The target is the endoribonuclease HigB from Brevundimonas: MEIKSFKSKGLKALYKAEKGETVKDVPADLTKKLQAQLTLLQSASNIHQIVSMGMWKVHELKPKSSGKWSMWVTGNYRLTFWLDPDTNAISDVDLEDYH

The starting binder is an antibody Fv with heavy and light variable domains: VH: QVQLVQSGAEVKKPGASVKVSCKASGYTVPFYLDHWVRQAPGQGLEWMGYILPFLGITKYHQNFKDRVTMTRDTSISTAYMELSRLRSDDTAVYYCARSFVDANTPALKVYWGQGTTVTVSS VL: DIVMSQSPSSLSASVGDRVTITCKSSQSLLYDLLDINFLAWYQQKPGKSPKLLIYWASSRASGVPDRFSGSGSGTDFTLTISSLQPEDFATYYCQQTYGLPTFGQGTKLEIK

Folding the sequences together gives this model.
């Protein structure tokens, strides 16, 4: 899916970084998992491909049909993004801390 | 269409290991899962785990996680399942299966190998 | 693990019969934000690999005859064969993929 924008500057830098390379504003222990998640978002053609894998508790946030999606990173962190259901384009990719 | 061809039948003793191969041909998809499923004689289907070859990510059922290793060699389009410390109750037909969601109309596709018989006897 | 219970374990029927196989999960398979039930039905003939019939509870796989239909939502699911053909005598499995995949124990459909 096309990633049009990042809300997190750290994730934008990580998206461009080498495999395993840490970046400012992203916890180093999350680097590999976040890179895998970003690669998955880029490589999948639609959200059904991602959800059907049964990983990372991928789901649309409430209210239903809001267009905002979440992936678990850890118990405290979520990877969030907005999905356009007509184009499968992704925007405002963010790392949210739920402490 | 995807064709999955598995390696031939194997006879093993308890405590040994077996490595089954699954070679794919006829289609290239950037995004798919390779599953391993076994079936003991006269019994039902048992899911063992999968690999996402694109990222090398694996997920194993807890019954196998200490004994199973799933790998791939993308240069020859081949997935592998290795099961160690074999017991007699590991005697089964072992299947590989490839699943993906078609990009154009979301539709699930699943293709199966022909199965590999593994016999574990003392 | 999500437990999948099929009913009946075996069934005898004649060509032309309407048959119904049920599958019950220990928890909901509904991904309610997508309106998708992660439930599939497979057919397996002796000595053969399984064949996907139905995915997401009610969608027929490519090349599957329209006499096969799936229904249900949440925890209760049904596979229906509207007019049984000679080639339909097989074992049928439900499978969930909401969590780590698990299969039902199977339903053997035999000729009467």
């Amino acid at each position: 899916m096309e990633i049009k924008s990042f809300k997190s500057k750290g994730l934008k830098a990580l998206y461009k970084a080498e495999k395993g390379e840490t970046v400012k504003d992203v916890p180093a222990d999350l680097t590999k998992k976040l890179q895998a998640q970003l690669t998955l978002l880029q490589s999948a053609s639609n959200i059904h491909q991602i959800v059907s894998m049964g990983m990372w508790k991928v789901h649309e946030l409430k209210p239903k049909s809001s267009g905002k999606w979440s992936m678990w990173v850890t118990g405290n962190y979520r990877l969030t993004f907005w999905l356009d259901p007509d184009t499968n384009a992704i925007s405002d990719v963010d790392l949210e801390d739920y402490h | 269409q995807v064709q999955l061809v598995q390696s031939g039948a194997e006879v093993k003793k308890p405590g040994a290991s077996v490595k089954v191969s699954c070679k794919a041909s006829g289609y290239t998809v950037p995004f798919y899962l390779d599953h391993w499923v076994r079936q003991a004689p006269g019994q039902g289907l048992e899911w063992m785990g999968y690999i996402l070859p694109f990222l090398g990510i694996t997920k194993y059922h807890q019954n196998f996680k200490d004994r199973v290793t799933m790998t791939r060699d993308t240069s020859i389009s081949t997935a592998y399942m290795e099961l160690s410390r074999l017991r007699s109750d590991d005697t089964a037909v072992y299947y590989c299966a490839r699943s993906f969601v078609d990009a154009n109309t979301p539709a699930l596709k699943v293709y199966w190998g022909q199965g590999t018989t593994v016999t574990v006897s003392s | 693990d999500i437990v999948m219970s099929q009913s009946p374990s075996s069934l005898s029927a004649s060509v032309g019969d309407r048959v119904t196989i049920t599958c019950k999960s220990s928890q909901s398979l509904l991904y309610d934000l997508l309106d998708i039930n992660f439930l599939a039905w497979y057919q397996q003939k002796p000595g053969k690999s399984p064949k996907l019939l139905i995915y997401w509870a009610s969608s027929r796989a490519s090349g599957v005859p329209d006499r096969f239909s799936g229904s249900g939502s949440g925890t209760d699911f049904t596979l229906t064969i509207s007019s049984l053909q000679p080639e339909d005598f097989a074992t049928y499995y439900c499978q969930q993929t909401y969590g780590l995949p698990t299969f039902g124990q199977g339903t053997k459909l035999e000729i009467k």

The site on HigB runs from a largely helical stretch, Ala36 to Met53, through a loop containing Met55 to Lys64, and includes the strand residue Trp69. Heavy CDR1 and CDR2 cover the helical surface around target Thr39, Leu40 and Met53, heavy CDR3 lies against target His48 and Gln49, and light CDR1 reaches from target Val51 into the loop. Antibody residues are marked heavy or light and numbered sequentially along each chain. All structures and rankings come from computational prediction, and none has been measured in an experiment. Each variant is compared with its parent, the best design up to that point.

Heavy P106Y ranks about level with the starting design. The proline in CDR3 rests against target His48, whereas tyrosine lies against target Asn46, and heavy Tyr50 loses its hydrogen bond to the backbone of target Met53. The larger ring appears to exchange one contact for another without net benefit, so proline stays.

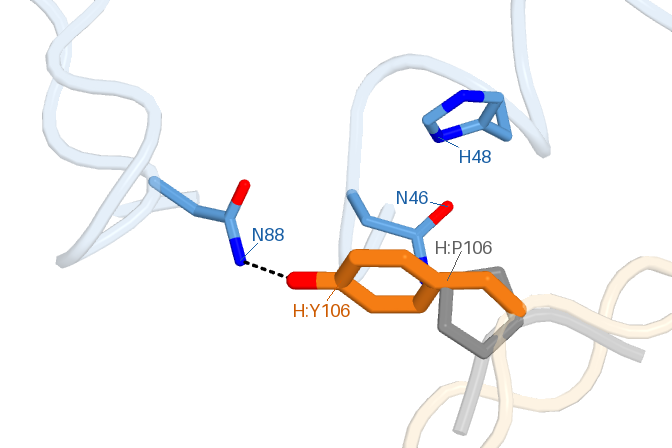
Heavy P106Y, with the old side chain in gray, the new one in orange, and target Asn46, His48 and Asn88 in blue. Only one of the repeated predictions is pictured each time, with dashes for its possible hydrogen bonds; the description keeps to bonds found in a majority of the models.

Heavy D102G also leaves the ranking essentially unchanged. Aspartate only grazes target Asn46 and Gln49, and glycine does the same. The carboxylate seems to contribute little here, and the change is not kept.

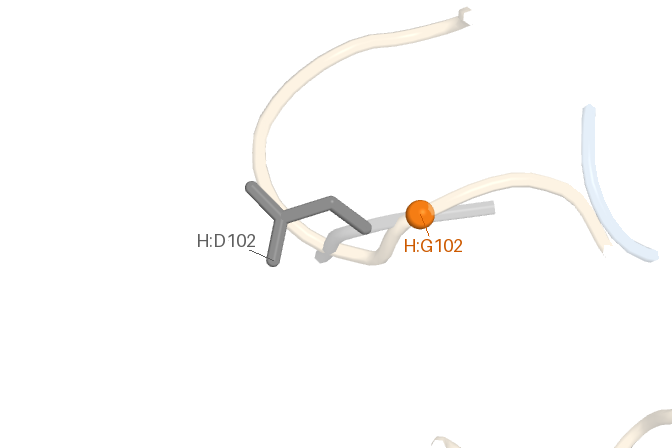
Heavy D102G, with no target residue near enough to be drawn.

The heavy A103T variant is neither a better nor a poorer predicted binder. Alanine sits at the fringe of target Ser45, Asn46 and Gln49, while the larger threonine settles against Ser45. That closer fit brings no evident advantage, and the parent stands.

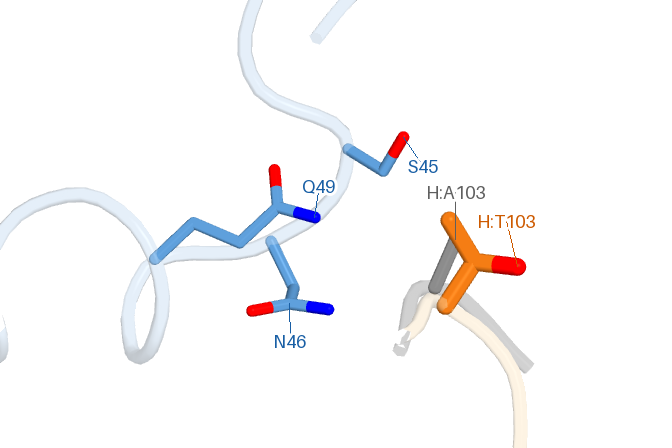
Heavy A103T beside target Ser45, Asn46 and Gln49.

In light CDR1, Y31F ranks alongside the parent. Removing the hydroxyl eliminates a hydrogen bond to the backbone of target Val58, but the ring still meets target Val51, Val58 and His59 and now reaches Trp69. The added nonpolar contact may offset the lost bond. Tyrosine is retained.

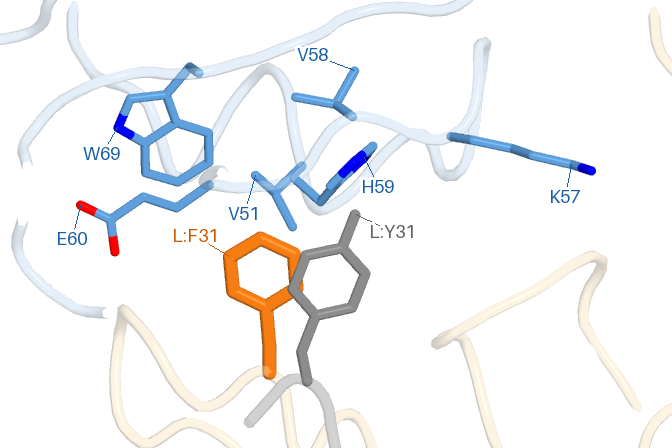
Light Y31F among target Val51, Lys57, Val58, His59, Glu60 and Trp69.

Heavy P106S makes no appreciable difference to the ranking and is set aside. Serine only brushes target Asn46 and His48, giving up the firmer contact of proline with His48. Elsewhere, light Leu33 gains contact with target Lys62, and heavy Tyr50 loses contact with target Met55. Since both a small polar residue and a large aromatic one are tolerated, heavy position 106 appears permissive.

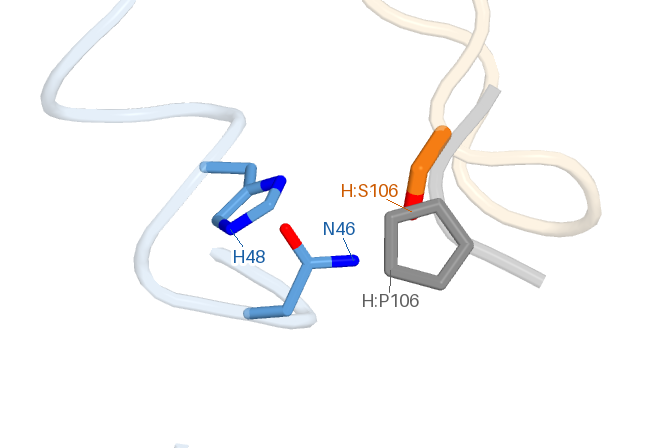
Heavy P106S near target Asn46 and His48.

With heavy A103S, the design again ranks about the same. The new hydroxyl forms hydrogen bonds with target Ser45 and Gln49, which alanine scarcely reaches. Such bonds may largely replace those that polar groups already make with water, which would explain the lack of gain. Alanine remains.

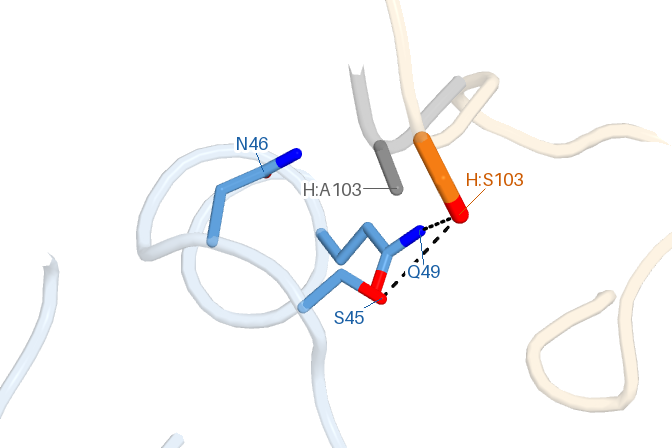
Heavy A103S with target Ser45, Asn46 and Gln49.

Heavy F31V is a better predicted binder and becomes the parent. Phenylalanine at this CDR1 position touches target Leu40, Ala44, Gln49 and Met53; valine keeps the nonpolar partners and exchanges Gln49 for Ser43. In addition, heavy Phe54 now meets target Leu40, and the backbone of heavy Asp102 forms a hydrogen bond with target Asn46. A compact hydrophobic side chain probably lets the neighboring loops seat more closely on the helical surface.

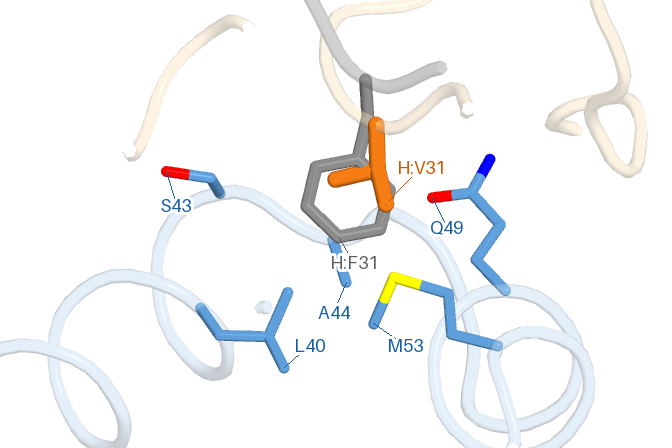
Heavy F31V against target Leu40, Ser43, Ala44, Gln49 and Met53.

Light Y31F, repeated on this new parent, ranks level with it. Here tyrosine is hydrogen bonded to the backbone of target Val58 and His59. Phenylalanine forfeits those bonds, stays against target Val51 and His59, and adds Trp69, while light Trp56 gains contact with target His48. The result in both backgrounds suggests that the hydroxyl is dispensable, although the change is not carried forward.

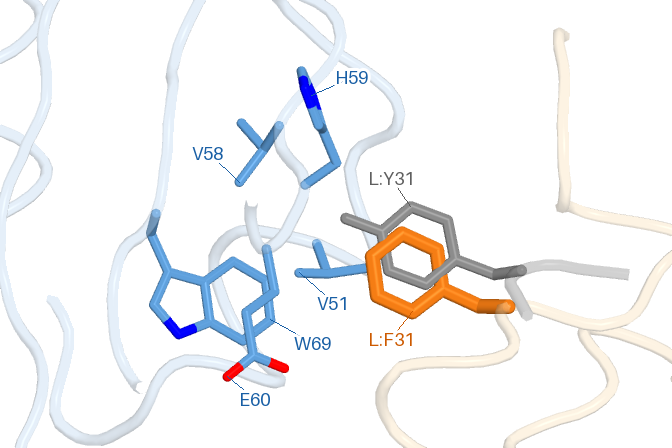
Light Y31F with target Val51, Val58, His59, Glu60 and Trp69.

Heavy L55I ranks lower than the parent. Leucine in CDR2 leans on target Thr39, whereas isoleucine contacts target Ala36 instead. The residues are equal in size and similarly hydrophobic, so shape is the likely cause: branching next to the backbone may direct the side chain away from its better position on the helix. Leucine is kept.

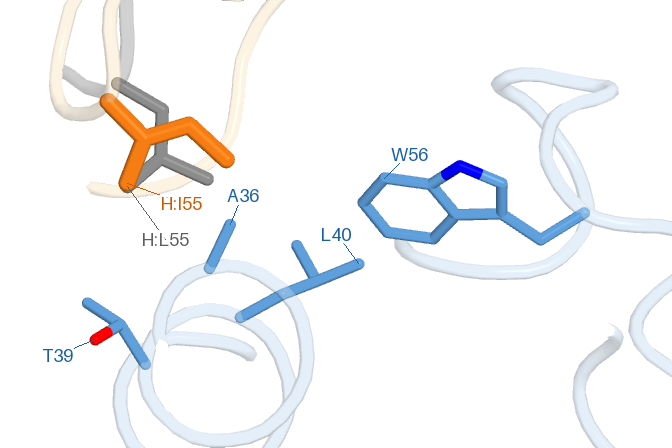
Heavy L55I near target Ala36, Thr39, Leu40 and Trp56.

Light D35G gives a predicted binder comparable to the parent. Aspartate forms a salt bridge with target Lys64, and glycine makes no consistent contact with the target. Ion pairs exposed to water often yield little net stabilization, which may be the case here. The parent keeps its aspartate.

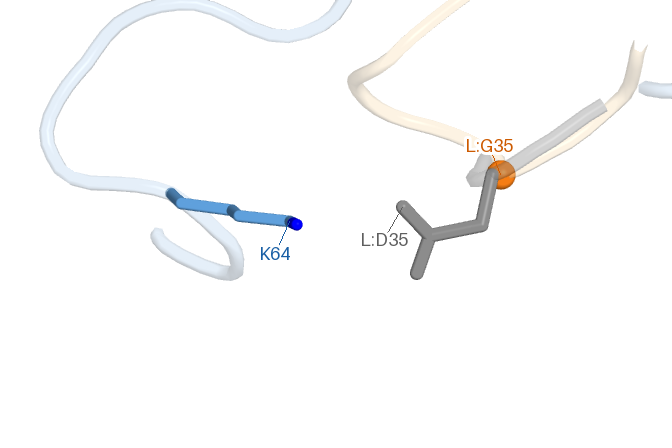
Light D35G and target Lys64.

Heavy F54L ranks far higher and is carried forward together with heavy F31V. Leucine in CDR2 touches the same target residues as phenylalanine: Thr39, Leu40 and Ser43. Light Leu34 gains contact with target His59, but heavy Tyr50 loses its hydrogen bond to the backbone of target Met53, heavy Ile57 parts from target Met55, and light Tyr31 parts from target Val51. These contacts do not explain so large a gain. One possibility is that a smaller aliphatic group fits the helix more comfortably than a rigid, flat ring.

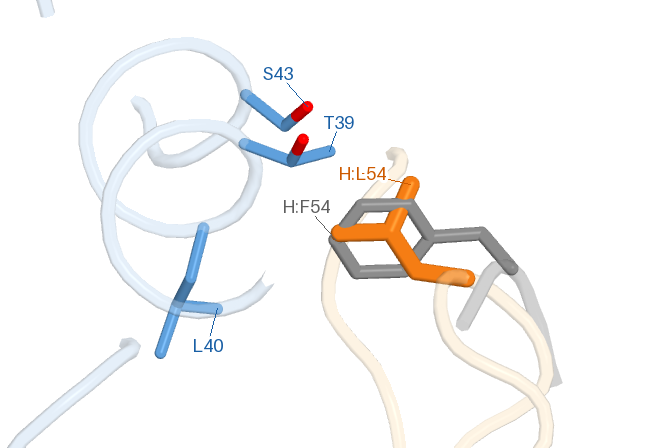
Heavy F54L against target Thr39, Leu40 and Ser43.

The heavy V101I variant is a poorer predicted binder than this parent. Isoleucine preserves the contacts of valine with target His48 and Gln49, including the backbone hydrogen bond to Gln49, and extends to target Ser52. No lost contact accounts for the decline. The extra carbon may crowd a place where CDR3 already fits closely, and valine stays.

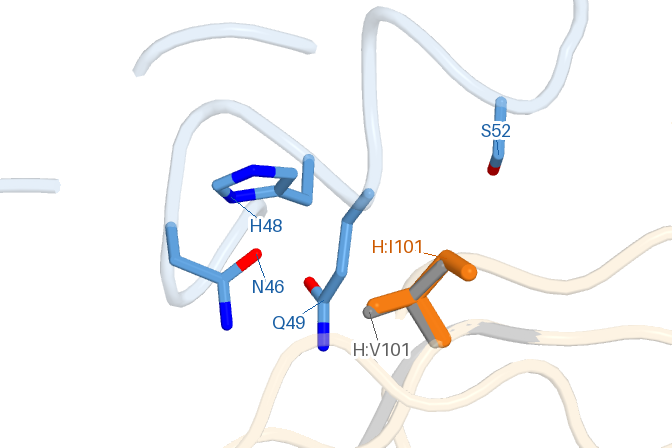
Heavy V101I with target Asn46, His48, Gln49 and Ser52.

Heavy D102S holds about the same rank and is not adopted. The hydrogen bond to target Asn46 survives, as expected for one made through the backbone. Heavy Tyr50, heavy Ile57 and light Tyr31 recover the interactions lost with heavy F54L, while light Leu34 lets go of target His59. Together with the earlier glycine variant, this suggests that the side chain at heavy position 102 matters little.

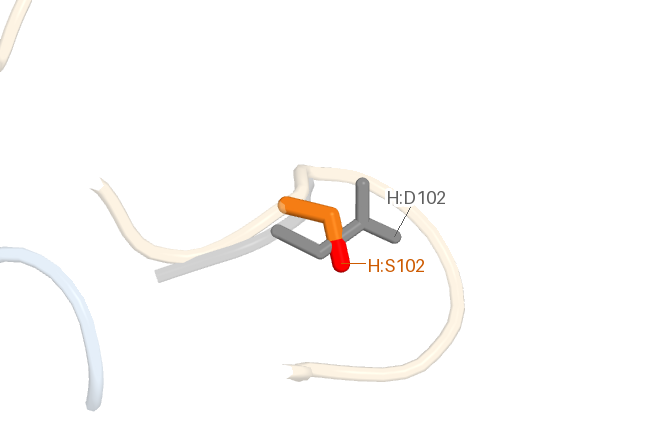
Heavy D102S, with no target residue close enough to appear.

Light L33S ranks higher and becomes the parent. Leucine at this CDR1 position touches target His59, whereas serine forms a hydrogen bond to the backbone of target Glu60 and lies against Glu60 and Trp69. Light Leu34 loses target His59, but heavy Val31 gains target Gln49, heavy Ile57 regains target Met55, and heavy Tyr50 again bonds to the backbone of target Met53. A small polar residue plausibly suits the accessible backbone of the target loop and allows the whole Fv to settle differently.

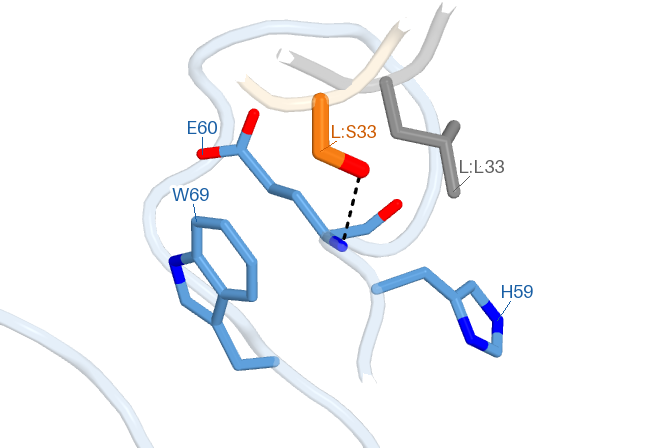
Light L33S, with the old binder laid onto the new pose, beside target His59, Glu60 and Trp69.

At the adjacent position, light L34S is a poorer predicted binder and is rejected. Leucine nestles among target Ile47, His48, Val51 and Trp69, while serine has no persistent partner. Light Ser33 also loses its hydrogen bond to target Glu60, light Asp32 loses its backbone hydrogen bond to target Lys64, and heavy Val31 loses contact with target Gln49. New contacts of light Ser33 with target His59 and light Phe38 with target Ser52 do not compensate. Light Leu34 therefore seems to be a hydrophobic anchor that positions the surrounding loop.

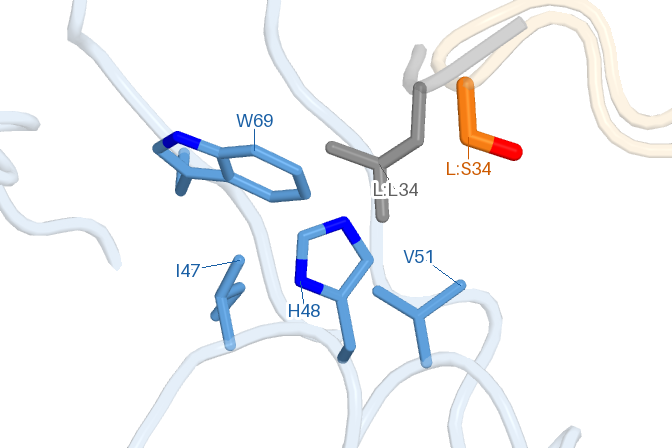
Light L34S with target Ile47, His48, Val51 and Trp69.

The best design combines heavy F31V, heavy F54L and light L33S. It ranks far higher than the start, and its interface is predicted with confidence. Its sequence is: VH: QVQLVQSGAEVKKPGASVKVSCKASGYTVPVYLDHWVRQAPGQGLEWMGYILPLLGITKYHQNFKDRVTMTRDTSISTAYMELSRLRSDDTAVYYCARSFVDANTPALKVYWGQGTTVTVSS VL: DIVMSQSPSSLSASVGDRVTITCKSSQSLLYDSLDINFLAWYQQKPGKSPKLLIYWASSRASGVPDRFSGSGSGTDFTLTISSLQPEDFATYYCQQTYGLPTFGQGTKLEIK

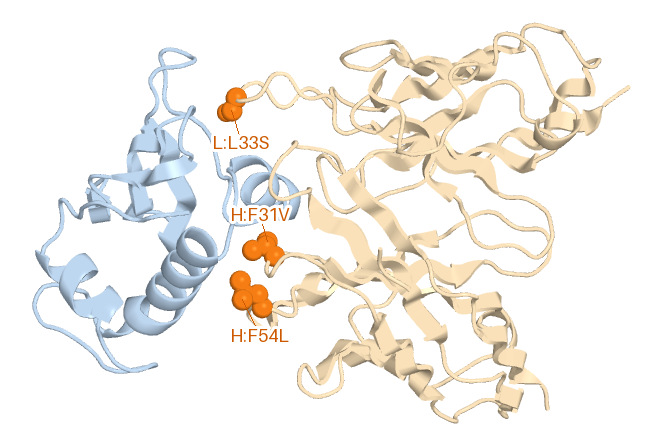
The final complex, with the target in pale blue, the binder in pale orange, and side chains that differ from the start as orange spheres.

Against HigB, the predictions favor compact aliphatic side chains on the helical surface around target Thr39, Leu40, Ser43 and Met53. Valine at heavy 31 and, above all, leucine at heavy 54 are preferred to phenylalanine. Exact shape also counts, since leucine at heavy 55 and valine at heavy 101 both rank above isoleucine. In light CDR1, the favored arrangement is a small hydrogen-bonding residue at position 33, facing the backbone of target Glu60, next to a hydrophobic leucine at position 34, against target Ile47, Val51 and Trp69.

Light 31 accepts either tyrosine or phenylalanine, and heavy 102, 103 and 106 and light 35 tolerate the changes tested, even where a hydrogen bond is added or a salt bridge removed. The predictions argue against bulky rings at heavy 31 and 54, altered branching at heavy 55, added volume at heavy 101, and a small polar residue in place of the anchor at light 34.